Tuning a nanobody against a Heliobacterium nucleotidyltransferase domain protein

The starting design is a nanobody that sits against a polymerase beta nucleotidyltransferase domain-containing protein from Heliobacterium, using all three CDR loops and part of its framework.

Target sequence: MDFYEIKEKSEPILKKYGIVRAYMFGSFARGEQKETSDVDLLIEYGGSKEKLSLFSFVELKEKLEESLQRKVDLTTEMGLTERIRNNVLRDRKLIFDLHEAFTHGNDQ

Starting nanobody: QVQLQESGGGLVQPGGSLRLSCIASGRTSSIELMGWFRQVPGKERTFVSGILWSGGITYYVNSVKGRFTISRDRAKNTVYLQMNSLKPEDTAVYYCAALLTEETPRYWGQGTQVTVSS

This is the structural model for those sequences.
Amino acid sequence: MDFYEIKEKSEPILKKYGIVRAYMFGSFARGEQKETSDVDLLIEYGGSKEKLSLFSFVELKEKLEESLQRKVDLTTEMGLTERIRNNVLRDRKLIFDLHEAFTHGNDQ
Amino acid sequence: QVQLQESGGGLVQPGGSLRLSCIASGRTSSIELMGWFRQVPGKERTFVSGILWSGGITYYVNSVKGRFTISRDRAKNTVYLQMNSLKPEDTAVYYCAALLTEETPRYWGQGTQVTVSS
């Protein structure tokens, strides 16, 4: 399983749960993954005024794990510790950005 | 495909208010995001505000935060832009836009003129 397969399977699930921007990071983003490696996702729930409920967060994680057939670790910007923040921001690969697609996308 | 029809533009004095409406028809079940752009003659359309259709999450360009409020009524397939504290620099043609869940290309309305003049 590579980045493009993870993106293709995860994107529709993430969008259904109100995620508006998502990145992959960790071993898969660095190309250092093993067969047992977790998928690490950095997610941005829409607008700064709302946050994803604990129930929805768990459900999202479970749906992603079912689709990807492996453990998924979900992290938010506010959940990043200072210790690892720079490494995550350096390694991340964009899955999608709905705001960017809307503001800079192609026309029909 | 989706068709978009704007209304509510007009002439207003600085500090005034207007409310824009945009009604969507066609394949409205596929709408992922709707919102507003504006265009001044000779310049590109620029983003103003958007709303995520299913979750209601809102976005604004910094210059309109606190003055404009986007909302939607899913039963009527309508998005609204409440524009308060209008300034001359808000003068533009305002376009409704939609992004469908299965398409990257955006759909556009015909535009409605907003003029803020003393």
């Amino acid at each position: 399983m590579d980045f493009y397969e993870i993106k293709e399977k995860s994107e529709p699930i993430l969008k259904k749960y109100g995620i508006v921007r998502a990145y992959m990071f960790g071993s898969f983003a660095r190309g250092e993954q093993k067969e047992t490696s977790d998928v690490d996702l950095l997610i941005e729930y829409g607008g700064s005024k709302e946050k994803l409920s604990l129930f929805s967060f768990v459900e999202l994680k479970e749906k992603l794990e079912e689709s990807l057939q492996r453990k998924v670790d979900l992290t938010t910007e506010m959940g990043l510790t200072e210790r690892i923040r720079n490494n995550v921001l350096r390694d991340r690969k964009l899955i999608f950005d709905l705001h960017e697609a809307f503001t800079h996308g192609n026309d029909q | 495909q989706v068709q978009l029809q704007e209304s509510g533009g007009g002439l207003v004095q600085p500090g005034g208010s207007l409310r824009l409406s945009c009604i969507a028809s066609g394949r409205t079940s596929s709408i992922e995001l709707m919102g507003w752009f504006r265009q001044v003659p000779g310049k590109e359309r620029t983003f103003v505000s958007g709303i995520l259709w299913s979750g209601g999450i809102t976005y604004y360009v910094n210059s309109v935060k606190g003055r404009f409020t986007i909302s939607r009524d899913r039963a009527k397939n309508t998005v609204y832009l409440q524009m308060n504290s209008l300034k001359p620099e808000d003068t533009a043609v305002y376009y409704c836009a939609a992004l469908l869940t299965e398409e990257t290309p955006r759909y556009w309305g015909q535009g409605t003129q907003v003029t803020v003049s003393s």

Numbering runs sequentially along each chain, not by an antibody scheme. The nanobody's Leu33, Phe37, Phe47, Ala97 and Leu99 gather around Phe102 on a target helix. CDR2 reaches target Val20 and Gly46, while the nanobody's Arg106 and Trp108 hold Asp107 in the target's tail. All structures and binding effects here are computed predictions, and experiments might show something different.

1. What happens on changing isoleucine 57 to lysine and threonine 101 to isoleucine? Ile57 in CDR2 rests on target Gly46, while Thr101 in CDR3 has no steady partner. Prediction: The variant binds worse in the model, so the starting design remains the baseline, the design on which edits are made. No reliable pose emerges, and this step cannot separate the two edits.

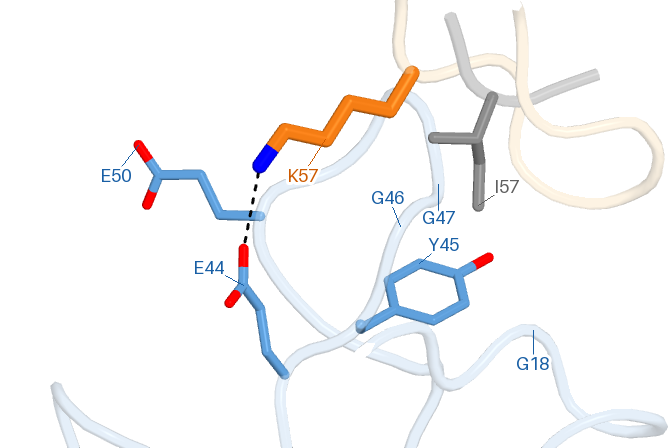
Isoleucine 57 to lysine near target Glu44, Tyr45 and Gly46, with the old side chain gray, the new one orange and target residues blue. Each close-up shows one of several predicted models, with close polar atoms joined by dashes; the discussion ignores those that don't recur across predictions.

2. What does threonine 101 to isoleucine do alone, at a position with no steady contact? Prediction: It is predicted to diminish binding and is dropped. The pose is again uncertain, so contacts offer no explanation, but this edit could account for the loss in step 1.

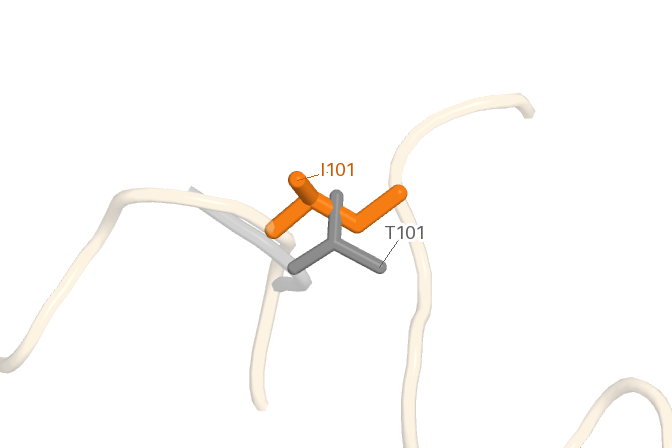
Threonine 101 to isoleucine, laid onto the baseline pose, with no target residue near enough to draw.

3. How does leucine 52 to valine fare in CDR2, where Leu52 leans on Val20 of a target strand? Prediction: This design is predicted to bind better and becomes the baseline. Valine still meets Val20, nanobody Gly55 gains a backbone hydrogen bond with target Ser48, and nanobody Glu32 shifts from target Leu98 to Lys15. The shorter side chain may let the loop settle closer.

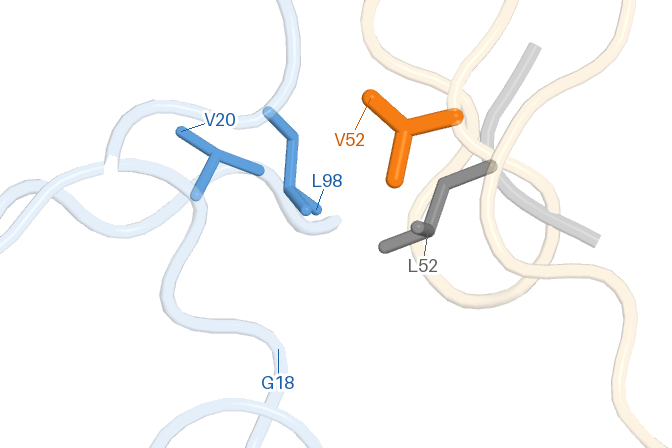
Leucine 52 to valine beside target Gly18, Val20 and Leu98.

4. What follows from glutamate 32 to alanine with serine 54 to isoleucine? Glu32 in CDR1 forms a salt bridge with target Lys15, which Ser54 in CDR2 only grazes. Prediction: The pair is predicted to boost binding, and both edits are kept. Ala32 contacts target Leu98, Ile54 covers target Gly18, and nanobody Thr101 now meets Lys15. Added nonpolar contact may outweigh an exposed salt bridge, though neither edit can be credited alone.

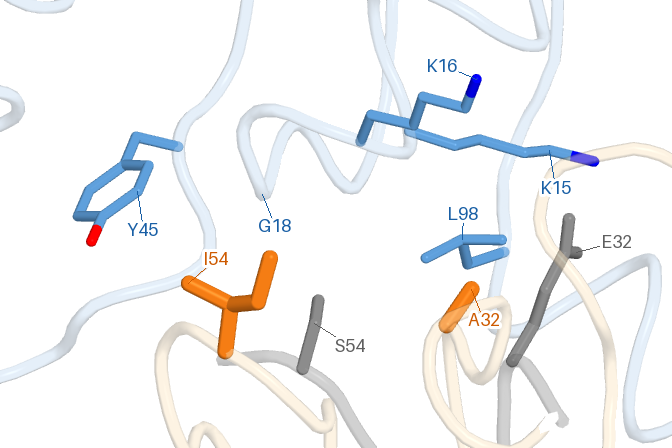
Glutamate 32 to alanine and serine 54 to isoleucine, with target Lys15, Gly18 and Leu98.

5. Leu33 in CDR1 lies against target Leu98 and Phe102, so what does leucine 33 to methionine do? Prediction: It comes out ahead in the prediction and joins the baseline. Met33 keeps both partners, nanobody Val52 reaches Leu98, and nanobody Arg106 hydrogen-bonds to the backbone of target Thr103. A flexible, unbranched chain probably fits this helix face more easily.

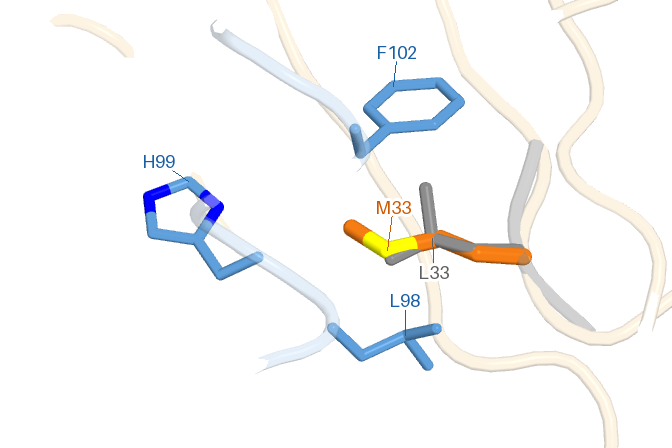
Leucine 33 to methionine against target Leu98, His99 and Phe102.

6. What about methionine 33 to tryptophan with arginine 106 to glutamine? Met33 touches target Leu98 and Phe102. Arg106 in CDR3 forms a salt bridge with target Asp107 and hydrogen-bonds to the target backbone at Phe102, Thr103 and Gly105. Prediction: Binding is predicted to be far worse, and the baseline stands. The variant cannot be placed reliably. Glutamine lacks arginine's charge and reach, and tryptophan may crowd the helix, so either could be responsible.

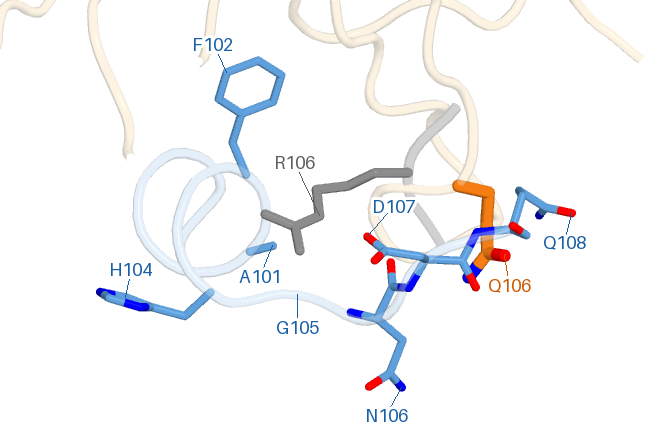
Arginine 106 to glutamine, laid onto the baseline pose near target Phe102, Gly105 and Asp107.

7. How does the design respond to methionine 34 to tyrosine and alanine 97 to tyrosine? Met34 in CDR1 skims target Phe102, and Ala97 in CDR3 sits against it. Prediction: The variant comes out far behind in the prediction and is discarded. Tyr97 still meets Phe102 and Tyr34 stays marginal, but nanobody Ala32, Phe37 and Pro105 lose target Leu98, Thr103 and Asp107, respectively. The added bulk likely displaces the helix and tail.

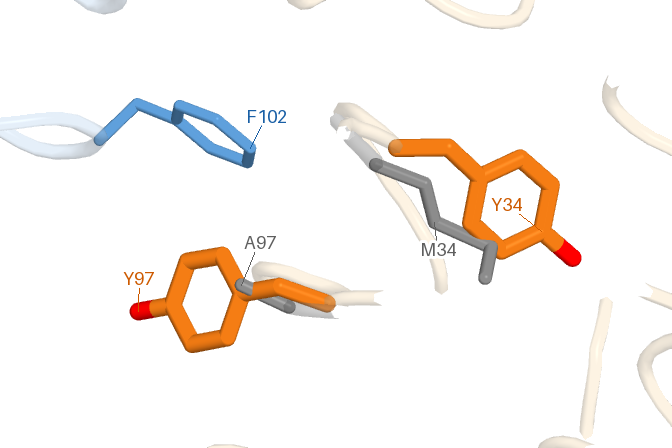
Alanine 97 to tyrosine and methionine 34 to tyrosine near target Phe102.

8. What comes of isoleucine 57 to lysine with tyrosine 107 to glutamine? Ile57 touches target Gly46 and shares a backbone hydrogen bond with it, while Tyr107 in CDR3 rests on target Gln108. Prediction: Together they are predicted to boost binding, and both carry forward. Lys57 keeps the Gly46 contacts and adds a salt bridge to target Glu44, while Gln107 has no lasting partner. Nanobody Gly55 regains its bond to target Ser48, although nanobody Glu103 nears the like-charged target Glu11. The salt bridge is a plausible source of the gain, but it is not tested alone.

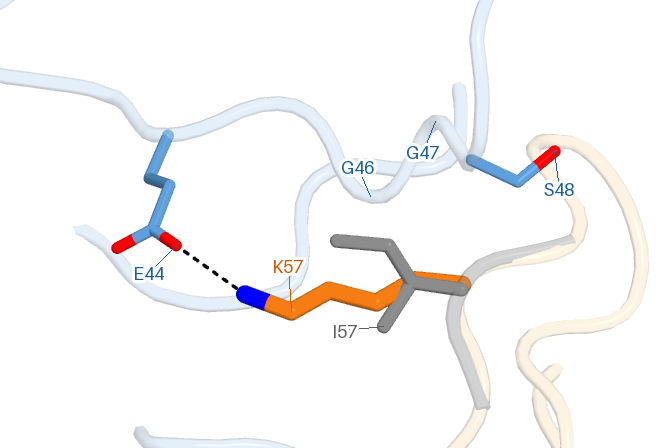
Isoleucine 57 to lysine with target Glu44, Gly46 and Ser48.

9. What is the effect of glycine 55 to arginine and glycine 56 to alanine? These CDR2 glycines make backbone hydrogen bonds with target Ser48 and Gly46, respectively. Prediction: The pair is predicted to bind worse and is not kept. Arg55 reaches target Gly18, Tyr45, Glu50 and Lys51, but both original bonds vanish, as does the bridge from nanobody Lys57 to target Glu44. The new side chains probably reshape the turn.

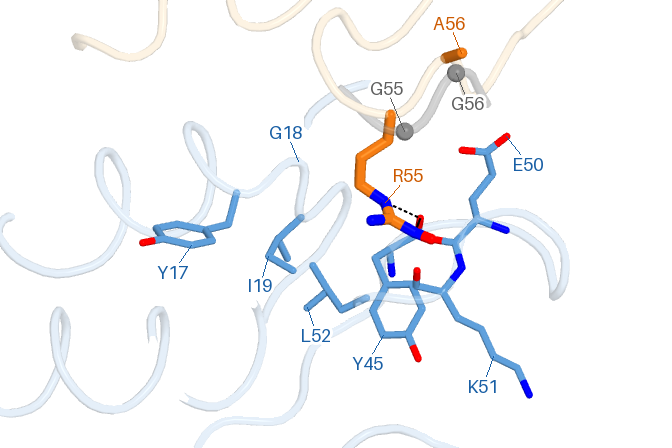
Glycine 55 to arginine and glycine 56 to alanine near target Gly18, Tyr45, Glu50 and Lys51.

10. With Val52 against target Val20, how does valine 52 to threonine compare? Prediction: Threonine comes out behind in the prediction, so valine stays. Thr52 touches target Val20 and Leu98, but nanobody Gly56 loses its backbone bond to target Gly46. Since the two side chains are similar in shape, the likely cost is a hydroxyl in a nonpolar spot.

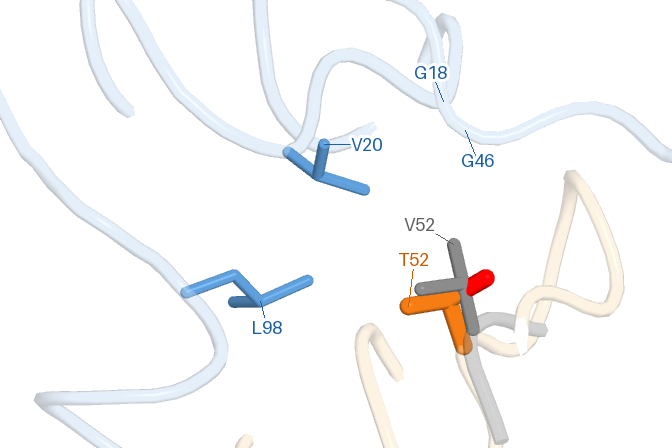
Valine 52 to threonine among target Val20, Gly46 and Leu98.

11. What results from glycine 35 to asparagine with leucine 99 to threonine? Gly35 in CDR1 lies just within reach of target Phe102, and Leu99 in CDR3 presses on target Ala101 and Phe102. Prediction: The edits are predicted to diminish binding greatly, and both are dropped. Asn35 only brushes Phe102, and Thr99 trades leucine's partners for a faint touch on target Leu98. Nanobody Phe37 slides from target Phe102 and Thr103 to Gly105. New hydrogen bonds to target His99 and Asn106 apparently cannot replace the hydrophobic enclosure.

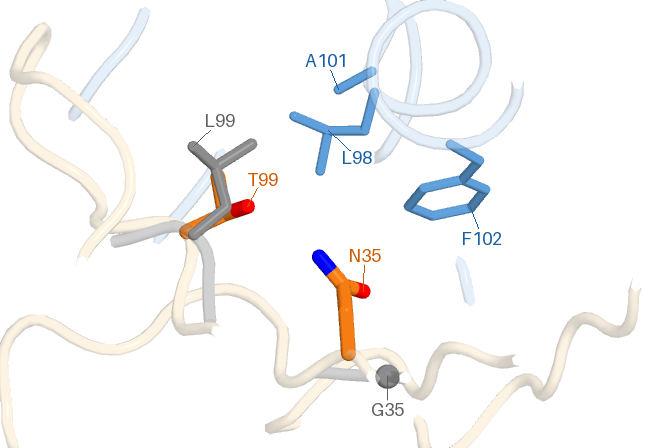
Leucine 99 to threonine and glycine 35 to asparagine, with target Leu98, Ala101 and Phe102.

12. Thr101 now lies against target Lys15 and Lys16, so what does threonine 101 to aspartate do? Prediction: The variant is predicted to bind worse, leaving the baseline unchanged. Asp101 keeps only Lys15 and forms no salt bridge. Partly shielding a charge from water without pairing it may be the cost.

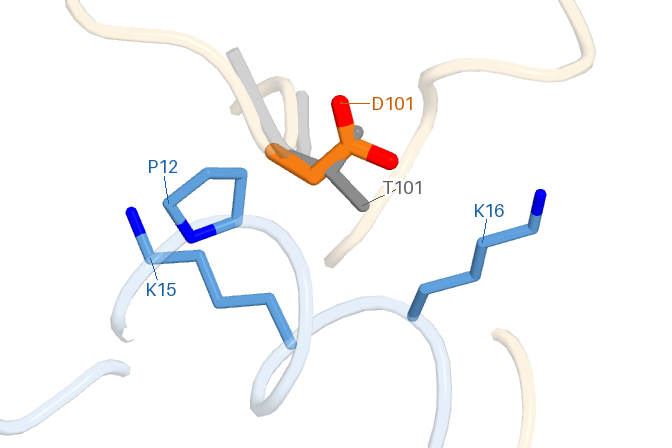
Threonine 101 to aspartate beside target Pro12, Lys15 and Lys16.

13. How does isoleucine 54 to valine fare, where Ile54 covers target Gly18? Prediction: It comes out about level in the prediction, and isoleucine stays. Val54 touches target Tyr17 and Gly18, suggesting that either branched nonpolar side chain serves here.

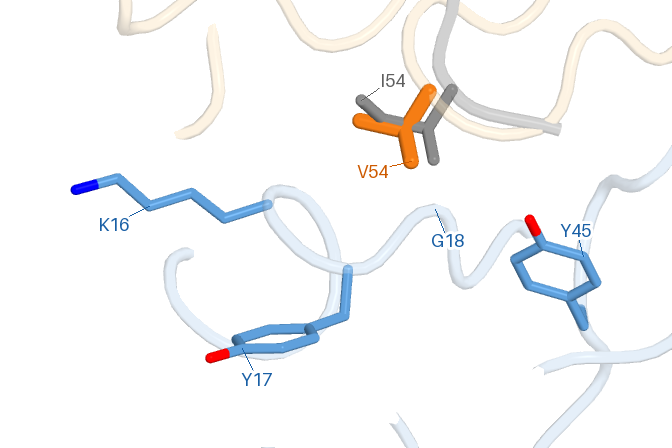
Isoleucine 54 to valine near target Tyr17 and Gly18.

14. What happens with glycine 35 to tryptophan and valine 52 to isoleucine? Gly35 grazes target Phe102, and Val52 meets target Val20. Prediction: This design is predicted to bind far worse and is set aside. There is no dependable pose to inspect. Tryptophan may take space that Phe102 needs, but isoleucine's share is unknown.

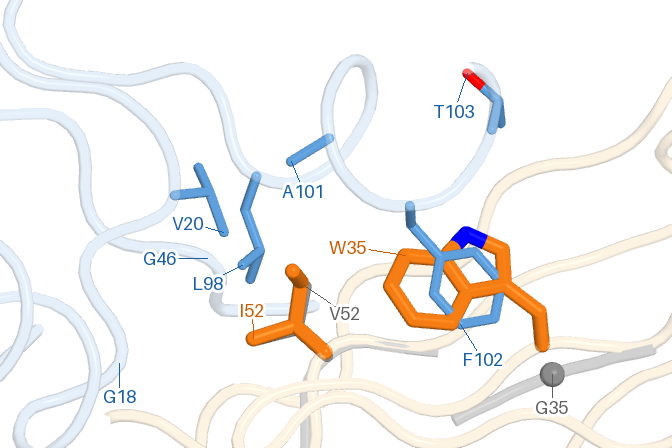
Valine 52 to isoleucine and glycine 35 to tryptophan, laid onto the baseline pose near target Val20, Leu98 and Phe102.

15. What about valine 52 to methionine with threonine 101 to aspartate? Val52 contacts target Val20, and Thr101 contacts target Lys15 and Lys16. Prediction: The combination comes out behind in the prediction, so neither edit is kept. Met52 spreads across target Gly18, Val20, Gly46 and Leu98, and Asp101 forms a salt bridge with Lys16, but nanobody Phe37 loses target Thr103. Aspartate is already unfavorable alone, so methionine's effect remains unclear.

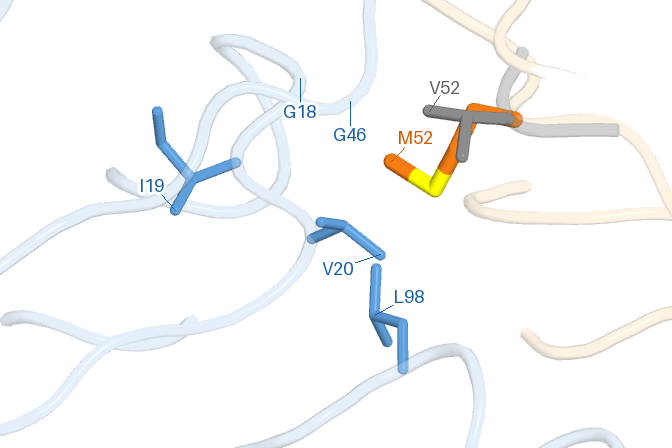
Valine 52 to methionine with target Gly18, Val20, Gly46 and Leu98.

16. How does glycine 55 to histidine play out, given the backbone bond from Gly55 to target Ser48? Prediction: Predicted binding is about unchanged, and the baseline holds. His55 hydrogen-bonds to the backbone of target Gly18 and touches target Tyr45, Gly46 and Glu50. These gains seem to offset losses that include the Ser48 bond and the bond from nanobody Gly56 to target Gly46.

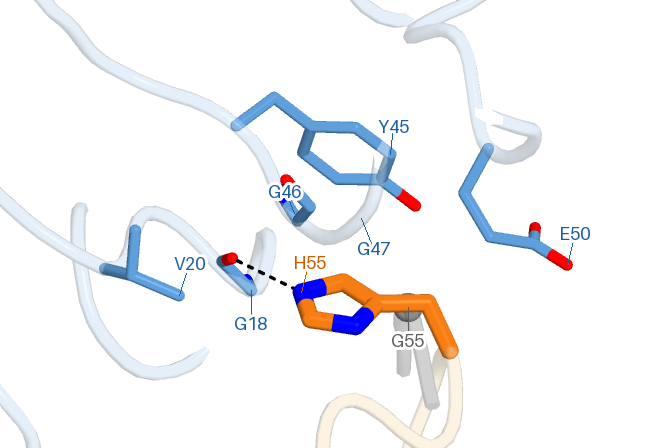
Glycine 55 to histidine among target Gly18, Tyr45, Gly46 and Glu50.

17. What does glycine 55 to phenylalanine do at that same contact with target Ser48? Prediction: It is predicted to diminish binding, so glycine remains. The ring meets target Gly18, Glu50, Lys51 and Leu52, but nanobody positions 55 and 56 lose their backbone bonds, and Lys57 loses its bridge to target Glu44. That bridge also breaks in step 9 yet survives with histidine, which may explain the differing outcomes.

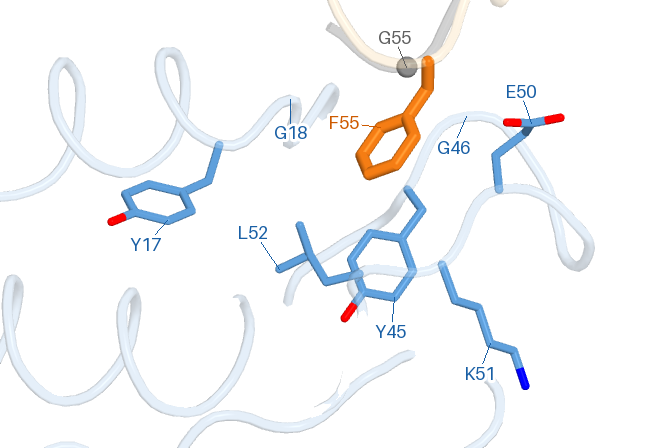
Glycine 55 to phenylalanine near target Gly18, Glu50, Lys51 and Leu52.

18. What follows from tyrosine 59 to phenylalanine with alanine 97 to glycine? Tyr59 in CDR2 rests on target His99, and Ala97 on target Phe102. Prediction: The pair is predicted to bind about equally well and is not adopted. Phe59 keeps His99 and adds target Val20, while Gly97 scarcely reaches Phe102. A gain may cancel a loss, or both edits may matter little.

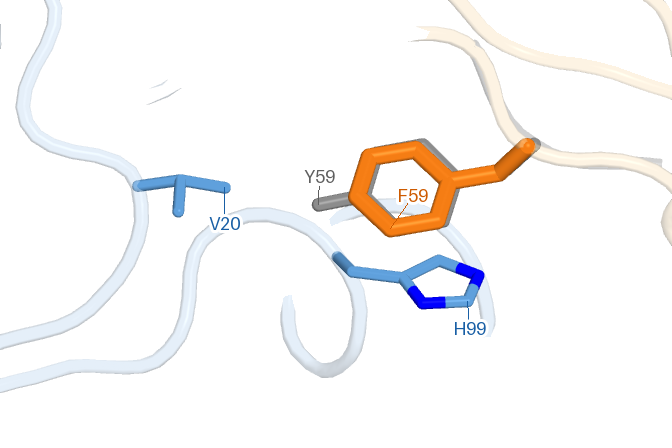
Tyrosine 59 to phenylalanine beside target Val20 and His99.

The best design overall is the baseline from step 8, which has a confidently modelled interface and is predicted to bind far better than the start. It carries glutamate 32 to alanine, leucine 33 to methionine, leucine 52 to valine, serine 54 to isoleucine, isoleucine 57 to lysine and tyrosine 107 to glutamine.

Final nanobody: QVQLQESGGGLVQPGGSLRLSCIASGRTSSIAMMGWFRQVPGKERTFVSGIVWIGGKTYYVNSVKGRFTISRDRAKNTVYLQMNSLKPEDTAVYYCAALLTEETPRQWGQGTQVTVSS

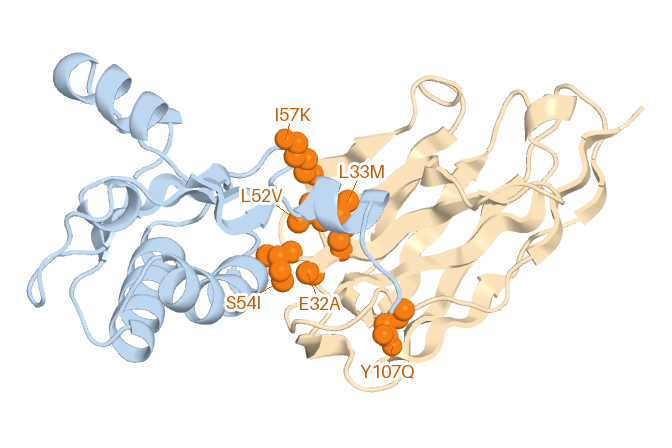
The final complex, with the target pale blue, the nanobody pale orange and side chains that differ from the start as orange spheres.

Against this target, the predictions favor a hydrophobic cradle for its Phe102, built from nanobody Met33, Phe37, Phe47 and Leu99, with small residues at 35 and 97 leaving room. The favored design also holds target Asp107 with nanobody Arg106 and Trp108. In CDR2, the predictions favor compact, nonpolar valine at 52, a branched nonpolar residue at 54, and a turn, here Gly55 and Gly56, that lets Lys57 reach target Glu44.

They disfavor isoleucine or aspartate at nanobody position 101, threonine at 52 and phenylalanine at 55. Bulk at 35 or 97 and replacement of Leu99 or Arg106 accompany the largest predicted losses, though only in paired edits. New contacts seldom pay in these predictions when they disturb the cradle or the CDR2 salt bridge.